User: The target is the ArnR1-like winged helix-turn-helix domain-containing protein: MAEDEIKSKGIVFYVLCRLHELCIAMPELASTSDEIAPKIDLPKEQTLEALYKLESESLITTIEVEGKKKFYLTSKGILAACSVFT

The starting nanobody, numbered sequentially rather than by an antibody scheme: QVQLVESGGGLVQPGGSLRLSCAASGSISNILMWGWYRQAPGEQRESVASMMIDGSAHYADSVKGRFTISRDNAKNTVALQMNSLKPEDTAVYYCHAIALARGRFYNYWGQGTQVTVSS

Backbone model:
Amino acid sequence: MAEDEIKSKGIVFYVLCRLHELCIAMPELASTSDEIAPKIDLPKEQTLEALYKLESESLITTIEVEGKKKFYLTSKGILAACSVFT
Amino acid sequence: QVQLVESGGGLVQPGGSLRLSCAASGSISNILMWGWYRQAPGEQRESVASMMIDGSAHYADSVKGRFTISRDNAKNTVALQMNSLKPEDTAVYYCHAIALARGRFYNYWGQGTQVTVSS
Repeated sequence: MAEDEIKSKGIVFYVLCRLHELCIAMPELASTSDEIAPKIDLPKEQTLEALYKLESESLITTIEVEGKKKFYLTSKGILAACSVFT
Repeated sequence: QVQLVESGGGLVQPGGSLRLSCAASGSISNILMWGWYRQAPGEQRESVASMMIDGSAHYADSVKGRFTISRDNAKNTVALQMNSLKPEDTAVYYCHAIALARGRFYNYWGQGTQVTVSS
């Protein structure tokens, strides 16, 4: 991924990498946007926007628990989060 | 080593204005987001305003219309103009930046500046 594209998508990629650091990678650890935002030092609205973009690229997926949407990494998301900038 | 340094805090009457400034000491590049957070005693730190690298800004509902975030990319500074201040705005205000450097993401925090709104 070109450096300019990383800058333009930087916060989305930041969220991806922080989900990986938090081990949010299985249904048992799936988390709401309100739970994720404070853990990654990002405002709630920017967090939710980034999560939807990650979902649209199949890097995370959702489950519904007690009427709340929870997010966790897919296998594709885990591999993407492990990528190093070149 | 990069440090964020806030200035402009102080004591002000209700309805007054303050302008907070934050500057990075040292070299910082690829700032993806500037943010202002605040924390009142006994409360959790909350986001007040943020500005993304593309220039778009977001505000907490409690400050919308009263506070304005702005930045100077040439000086690597961010400011928060706070108008129509209320006693509930009393808090320590923290500057925050998320940056990308050498393939890593960094969160930088300032030490905080006190804002007190009181009669």

Model: Every structure here is computed rather than measured, and so is every verdict on whether a change helps, harms or preserves binding.

User: The binder's Leu100, in CDR3, only grazes the target's Ile6. Does binding survive Leu100→Ile intact?

Model: Yes, it is predicted to stay about the same. Ile100 makes no steady contact, which suggests the original touch matters little in this design. Leu100 stays.

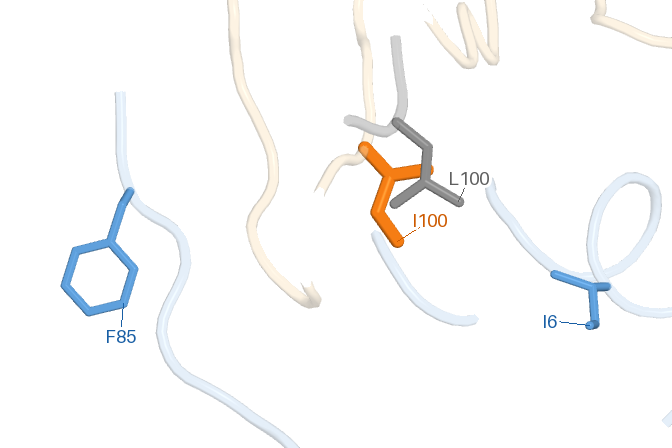
Leu100→Ile near the target's Ile6 and Phe85, with the old side chain gray, the new one orange and target residues blue. In every panel, a dashed line is a polar contact in that particular model; the text goes by what most predictions agree on, which may be fewer bonds.

User: Phe105, also in CDR3, rests against the target's helical Phe13, Tyr14 and Cys17. Is the Phe105→Ala mutant a worse binder than the starting design?

Model: Yes, it is predicted to be far worse, with no reliable placement on the target. A methyl group probably cannot cover the hydrophobic patch that the ring does.

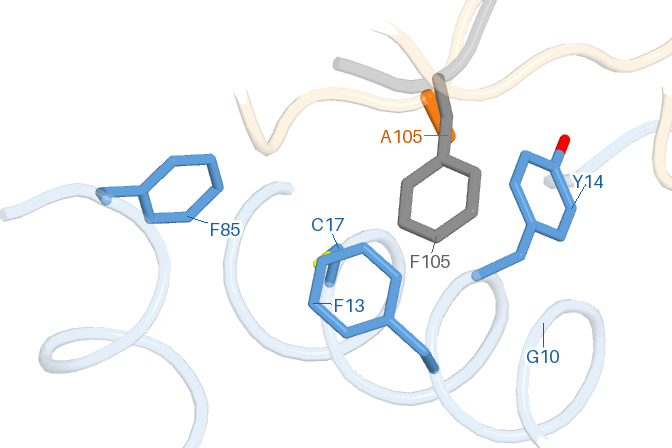
Phe105→Ala beside the target's Phe13, Tyr14 and Cys17.

User: Asn30, in CDR1, has no steady target contact. Does Asn30→Asp leave binding better or worse?

Model: Better, by prediction. Asp30 lies against the target's Lys7 and forms a salt bridge with it, which seems to outweigh the like charge of nearby Glu3. This becomes the best design so far.

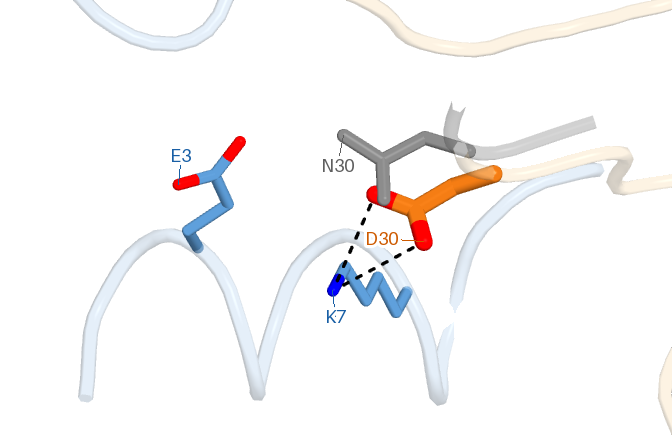
Asn30→Asp with the target's Glu3 and Lys7.

User: Met33, in CDR1, leans on the target's loop residues Leu42 and Pro43. Does binding survive Met33→Ser?

Model: No, predicted binding weakens. Ser33 only brushes the target's Ile11 and Leu42, although the binder's Ser50 now meets Pro43. A short polar side chain likely lacks the reach this nonpolar surface needs, so Met33 stays.

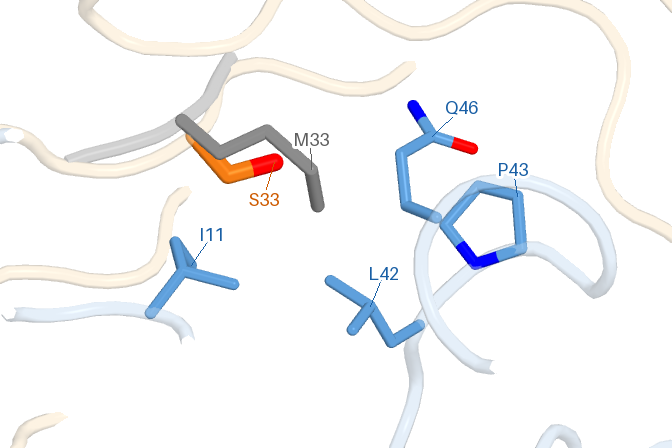
Met33→Ser among the target's Ile11, Leu42, Pro43 and Gln46.

User: Is Phe105→Ser, replacing the ring on the target's Phe13, Tyr14 and Cys17, worse than the best design so far?

Model: Yes, far worse in the prediction, and no convincing complex forms. Serine is small and polar, presumably a poor match for that patch.

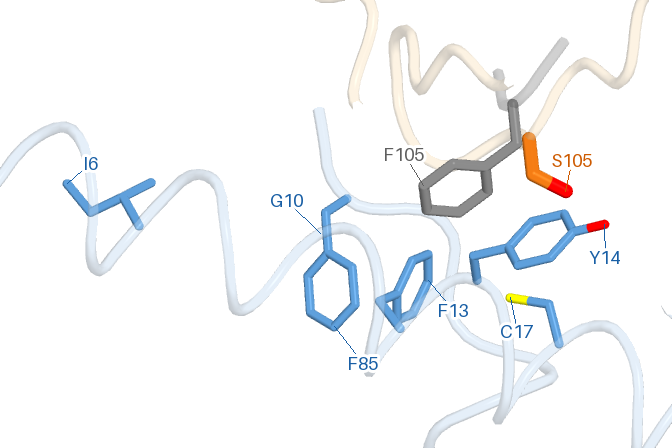
Phe105→Ser facing the target's Phe13, Tyr14 and Cys17.

User: Tyr59→Gly/Phe105→Val alters the same ring and a CDR2 residue with no steady contact. Better or worse?

Model: Worse, as modelled, and it is dropped. Val105 keeps only the target's Tyr14, Gly59 makes no steady contact, and the binder's Met52 loses the target's Gln46. The binder's Ser29 and Gly103 backbone gain hydrogen bonds to the target's Glu3, which Leu100 also meets. These apparently cannot replace the ring, though Gly59 may share the blame.

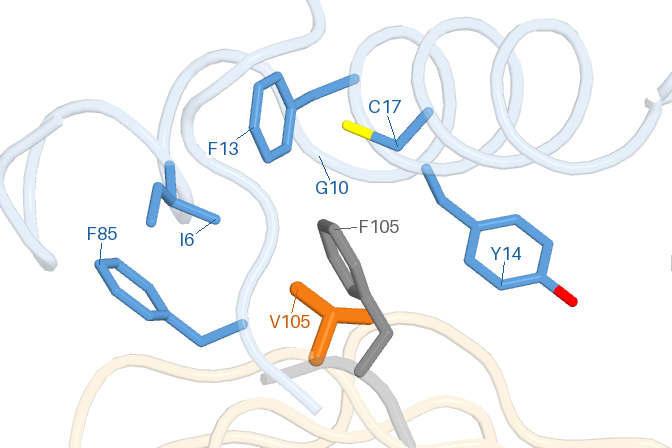
Phe105→Val with the target's Phe13, Tyr14 and Cys17.

User: Does binding survive Phe105→Leu, another nonpolar side chain for the target's Phe13, Tyr14 and Cys17?

Model: No, it is predicted to weaken greatly, leaving no dependable binding position. Hydrophobicity alone seems insufficient, and the flat ring may matter. The contacts do not explain why the valine mutant held a position.

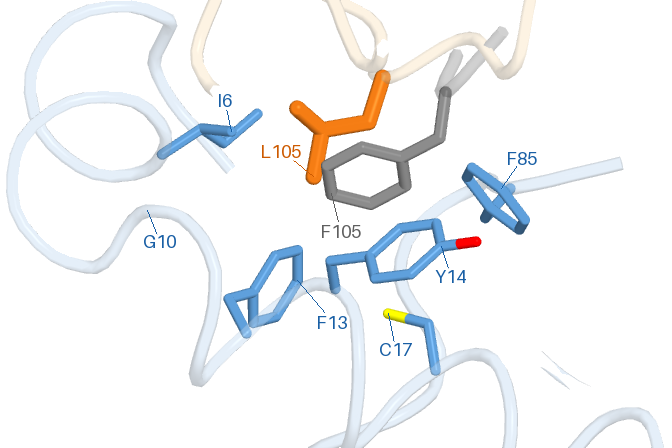
Phe105→Leu against the target's Phe13, Tyr14 and Cys17.

User: In CDR2, Ile53 grazes the target's Lys7, His58 rests on its Gln46, and Tyr59 has no steady partner. Is Ile53→Leu/His58→Tyr/Tyr59→Arg/Phe105→Tyr worse than the best design so far?

Model: Yes, far worse by prediction, with no trustworthy complex. Tyrosine's hydroxyl may fit badly in Phe105's patch, but the changes cannot be judged separately.

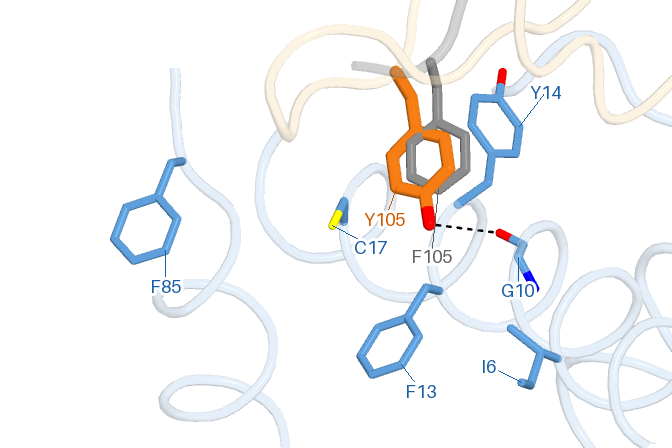
Phe105→Tyr near the target's Phe13, Tyr14 and Cys17.

User: Ser50, in CDR2, hydrogen-bonds to the target's Gln46, while Ile53 skims its Lys7. Does Ser50→Ile/Ile53→Val leave binding better or worse?

Model: Worse, the prediction says, so neither is kept. Ile50 presses against the target's Pro43 and Gln46 without the hydrogen bond, and Val53 still skims Lys7. The binder's Asp30 loses its packing against Lys7, and Met52 its contact with Gln46. Losing the hydroxyl is a plausible cause, though not isolated.

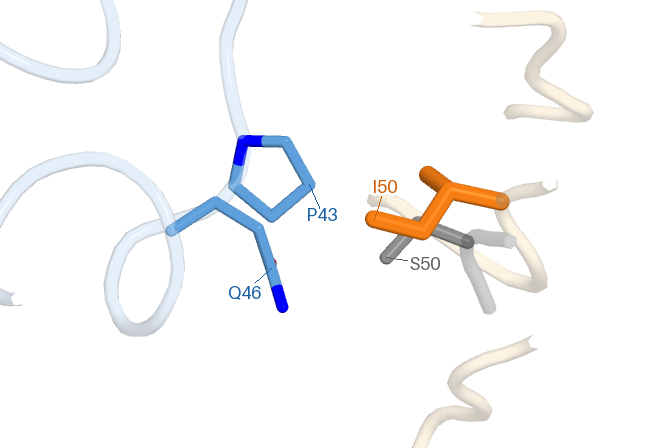
Ser50→Ile beside the target's Pro43 and Gln46.

User: Asp30 pairs with the target's Lys7, and Tyr59 lacks a contact. In CDR3, His96 touches the target's Asp41 and Asn107 hydrogen-bonds to its Tyr14. Does binding survive Asp30→Tyr/Tyr59→Asn/His96→Arg/Asn107→His?

Model: No, predicted binding falls sharply, and the binder finds no reliable position. Larger side chains may disrupt several contacts at once, but no single culprit emerges.

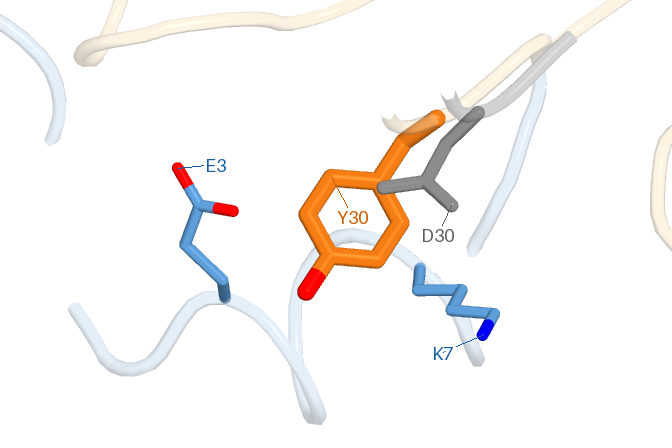
Asp30→Tyr with the target's Glu3 and Lys7.

User: Leu32, in CDR1, covers the target's Gly10 and Ile11, and Ser50 bonds to its Gln46. In CDR3, Ile98 meets the target's Tyr14 and Leu100 now rests on its Ile6. Is Leu32→Phe/Ser50→Pro/Ile98→Ala/Leu100→Arg worse than the best design so far?

Model: Yes, far worse as computed, with no credible complex. Reshaping the hydrophobic contacts along the helix could be responsible, as could a proline distorting the binder's strand.

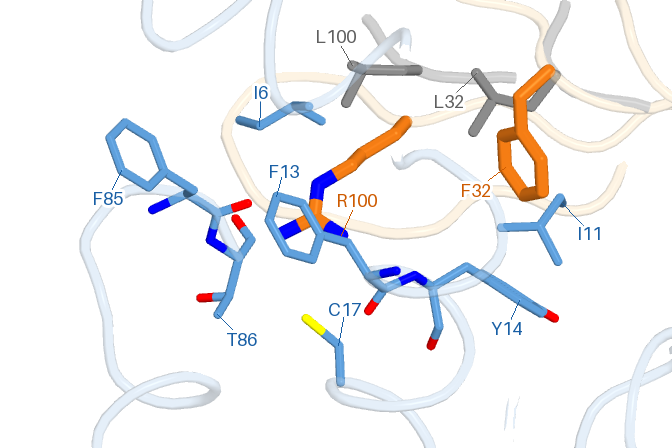
Leu32→Phe and Leu100→Arg, laid onto the earlier design's pose, near the target's Ile6, Ile11 and Phe85.

User: Ser50→Gly/Arg104→His/Phe105→Trp/Asn107→Tyr replaces the hydrogen-bond partners of the target's Gln46 and Tyr14, the ring on its helix, and a CDR3 arginine with no steady contact. Better or worse?

Model: Far worse in the prediction, and the placement is uncertain. Tryptophan and tyrosine may crowd the target's Tyr14, while glycine offers Gln46 no hydroxyl. Their separate costs are unknown.

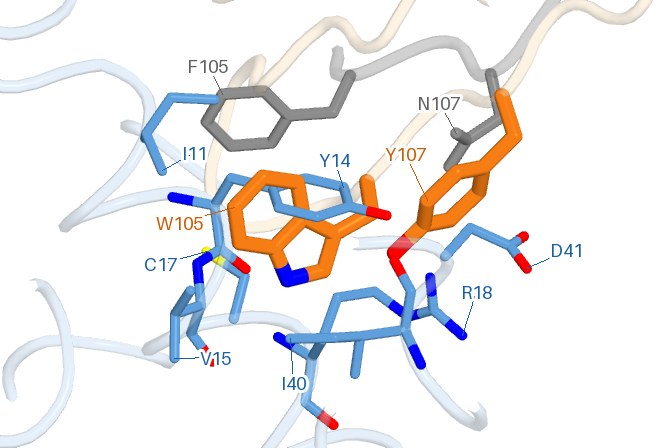
Phe105→Trp and Asn107→Tyr, laid onto the earlier design's pose, around the target's Tyr14, Cys17 and Arg18.

User: Gly103, in CDR3, just reaches the target's Phe85, near Phe105's patch. Does binding survive Gly103→Glu/Phe105→Asp?

Model: No, it is expected to weaken greatly, and no clear complex emerges. Burying a carboxylate on a nonpolar surface is costly, and losing the ring could suffice by itself.

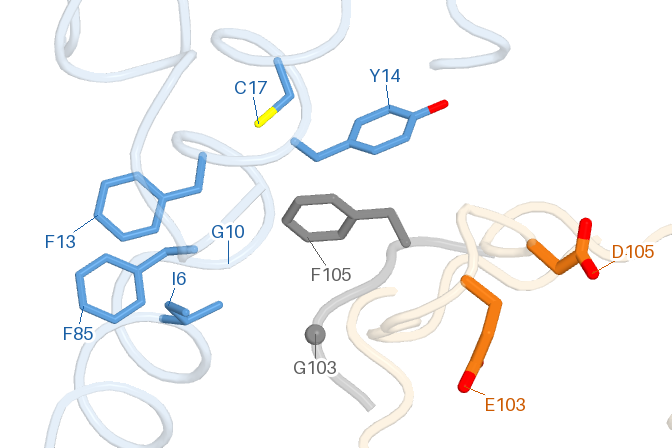
Gly103→Glu and Phe105→Asp, laid onto the earlier design's pose, near the target's Phe13, Tyr14 and Phe85.

User: Met52, in CDR2, contacts the target's Ile11 and Gln46, and Gly103 grazes its Phe85. Is Met52→Ile/Gly103→Arg worse than the best design so far?

Model: No, it is predicted to be better, and both changes carry forward. Arg103 lies along the target's Phe85 and hydrogen-bonds to its backbone. Ile52 only brushes Ile11 and Gln46, and the binder's framework Tyr37 loses its hydrogen bond to the target's Asp41 backbone. The new hold on Phe85 is the likelier benefit, though neither change is tested alone.

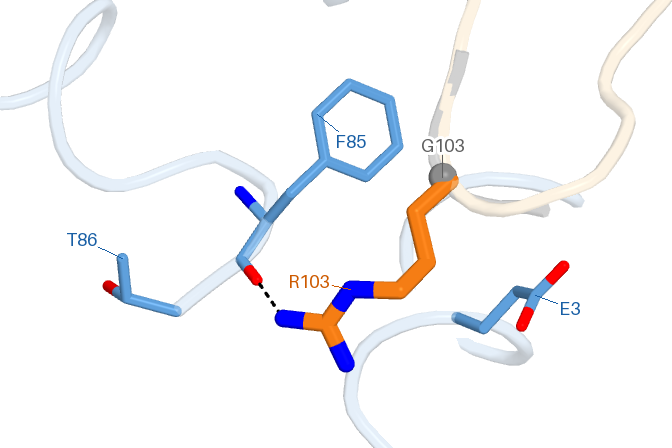
Gly103→Arg with the target's Glu3, Phe85 and Thr86.

User: Ser56, in CDR2, has no steady contact. Does Ser56→Arg leave binding better or worse?

Model: Neither; predicted binding is about equal, so Ser56 stays. Arg56 forms a salt bridge with the target's Glu49, but the cost of shedding water and fixing a flexible side chain may cancel the gain.

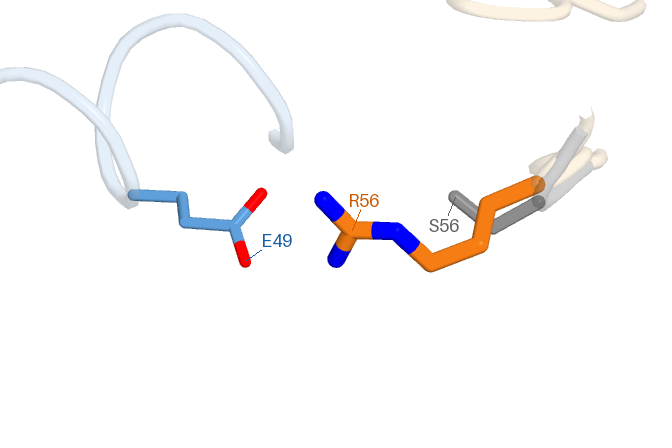
Ser56→Arg beside the target's Glu49.

User: Now Leu32 sits on the target's Gly10, Leu100 on its Ile6 and Phe85, and Arg104 grazes Phe85. Phe105 spans the target's Ile6, Phe13, Tyr14, Cys17 and Phe85. Does binding survive Leu32→Tyr/Leu100→Ile/Arg104→Tyr/Phe105→His?

Model: No, it weakens greatly in the prediction, with no reliable placement. Ile100 was tolerated earlier, so the more polar His105 or bulkier Tyr32 are likelier suspects.

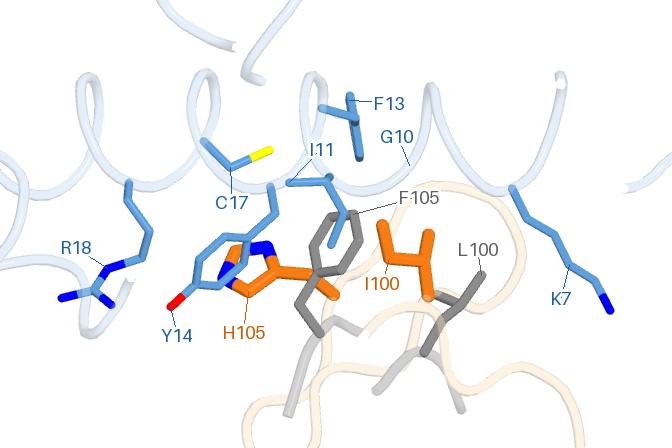
Leu100→Ile and Phe105→His near the target's Gly10, Phe13, Tyr14 and Cys17.

User: Asp30 pairs with the target's Lys7, His58 touches its Gln46, Arg103 holds its Phe85, and Ser56 is free. Is Asp30→Ile/Ser56→Arg/His58→Phe/Arg103→Asn worse than the best design so far?

Model: No, it is predicted to be better, and all the changes carry forward. Ile30 gives up the salt bridge and rests on the target's Ile6, Arg56 pairs with Glu49, and Phe58 lies against Gln46. Asn103 keeps Phe85 without the hydrogen bond, while the binder's Met33 loses contact with the target's Ile11 and Gln46. Since Arg56 alone made little difference, nonpolar packing by Ile30 or Phe58 may contribute, but the credit cannot be assigned.

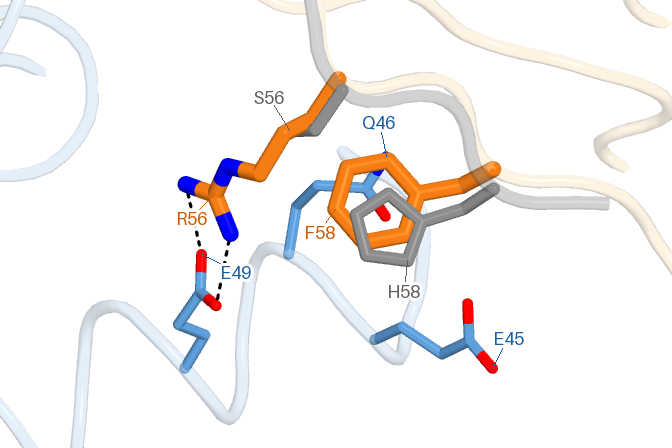
Ser56→Arg and His58→Phe with the target's Glu45, Gln46 and Glu49.

User: Leu32 covers the target's Gly10 and Ile11, Arg56 pairs with its Glu49, Asn103 meets its Phe85, and Phe105 spans its Phe13, Tyr14, Cys17 and Phe85. Does Leu32→Thr/Arg56→Leu/Asn103→Arg/Phe105→Val leave binding better or worse?

Model: Far worse by prediction, without a dependable complex. Arg103 was accommodated before, so shrinking Phe105 and Leu32 is the likelier cause, perhaps along with the lost salt bridge.

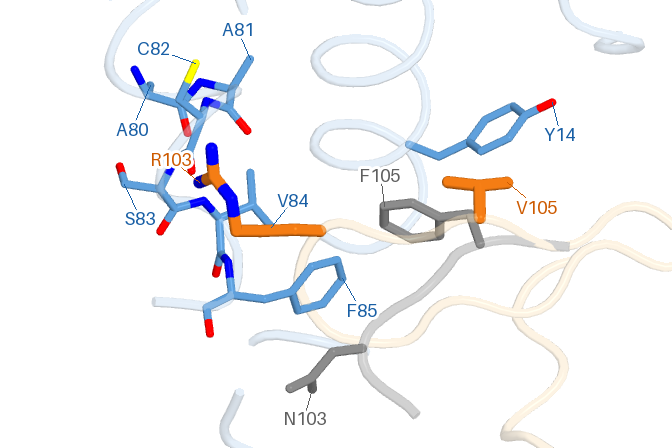
Asn103→Arg and Phe105→Val, laid onto the earlier design's pose, near the target's Tyr14, Val84 and Phe85.

User: Which design is best overall, and what does this target want?

Model: The best carries Asn30→Ile/Met52→Ile/Ser56→Arg/His58→Phe/Gly103→Asn. It has a confidently modelled interface and is predicted to bind far better than the starting nanobody: QVQLVESGGGLVQPGGSLRLSCAASGSISIILMWGWYRQAPGEQRESVASMIIDGRAFYADSVKGRFTISRDNAKNTVALQMNSLKPEDTAVYYCHAIALARNRFYNYWGQGTQVTVSS

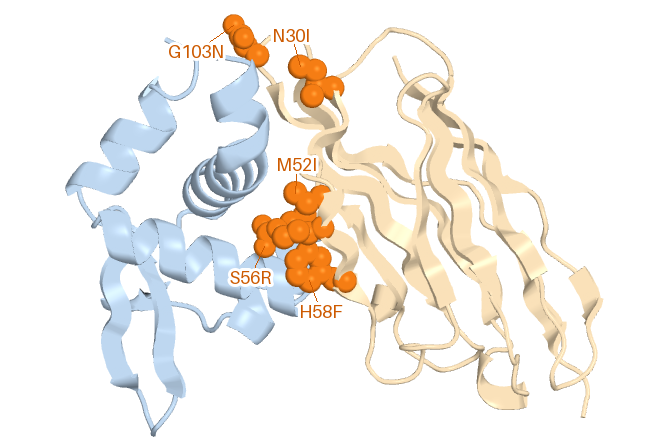
The final complex, with the target pale blue, the binder pale orange and side chains that differ from the start as orange spheres.

Above all, the predictions favor phenylalanine at binder position 105, against the target's Phe13, Tyr14, Cys17 and Phe85. Every mutant replacing it fares worse, although only alanine, serine and leucine are tested alone. Around it, the binder's aliphatic Leu32, Ile98 and Leu100 cover the target's helix from Ile6 to Tyr14, and Asn107 hydrogen-bonds to Tyr14.

On the other side, they favor the long, nonpolar Met33 over the target's Leu42 and Pro43 and, less certainly, the small Ser50 bonding to Gln46. The binder's His96 and Trp109 rest against the target's Asp41.

The improvements come around this core. Binder position 30 accepts aspartate for the target's Lys7 or isoleucine for its Ile6. Arginine or asparagine at 103 reaches Phe85 and phenylalanine at 58 suits Gln46, though these appear only in combinations. Arginine at 56 pairs with Glu49 but offers little alone. The predictions argue against replacing Phe105, trading Met33 for a small polar residue, or reshaping several core contacts at once.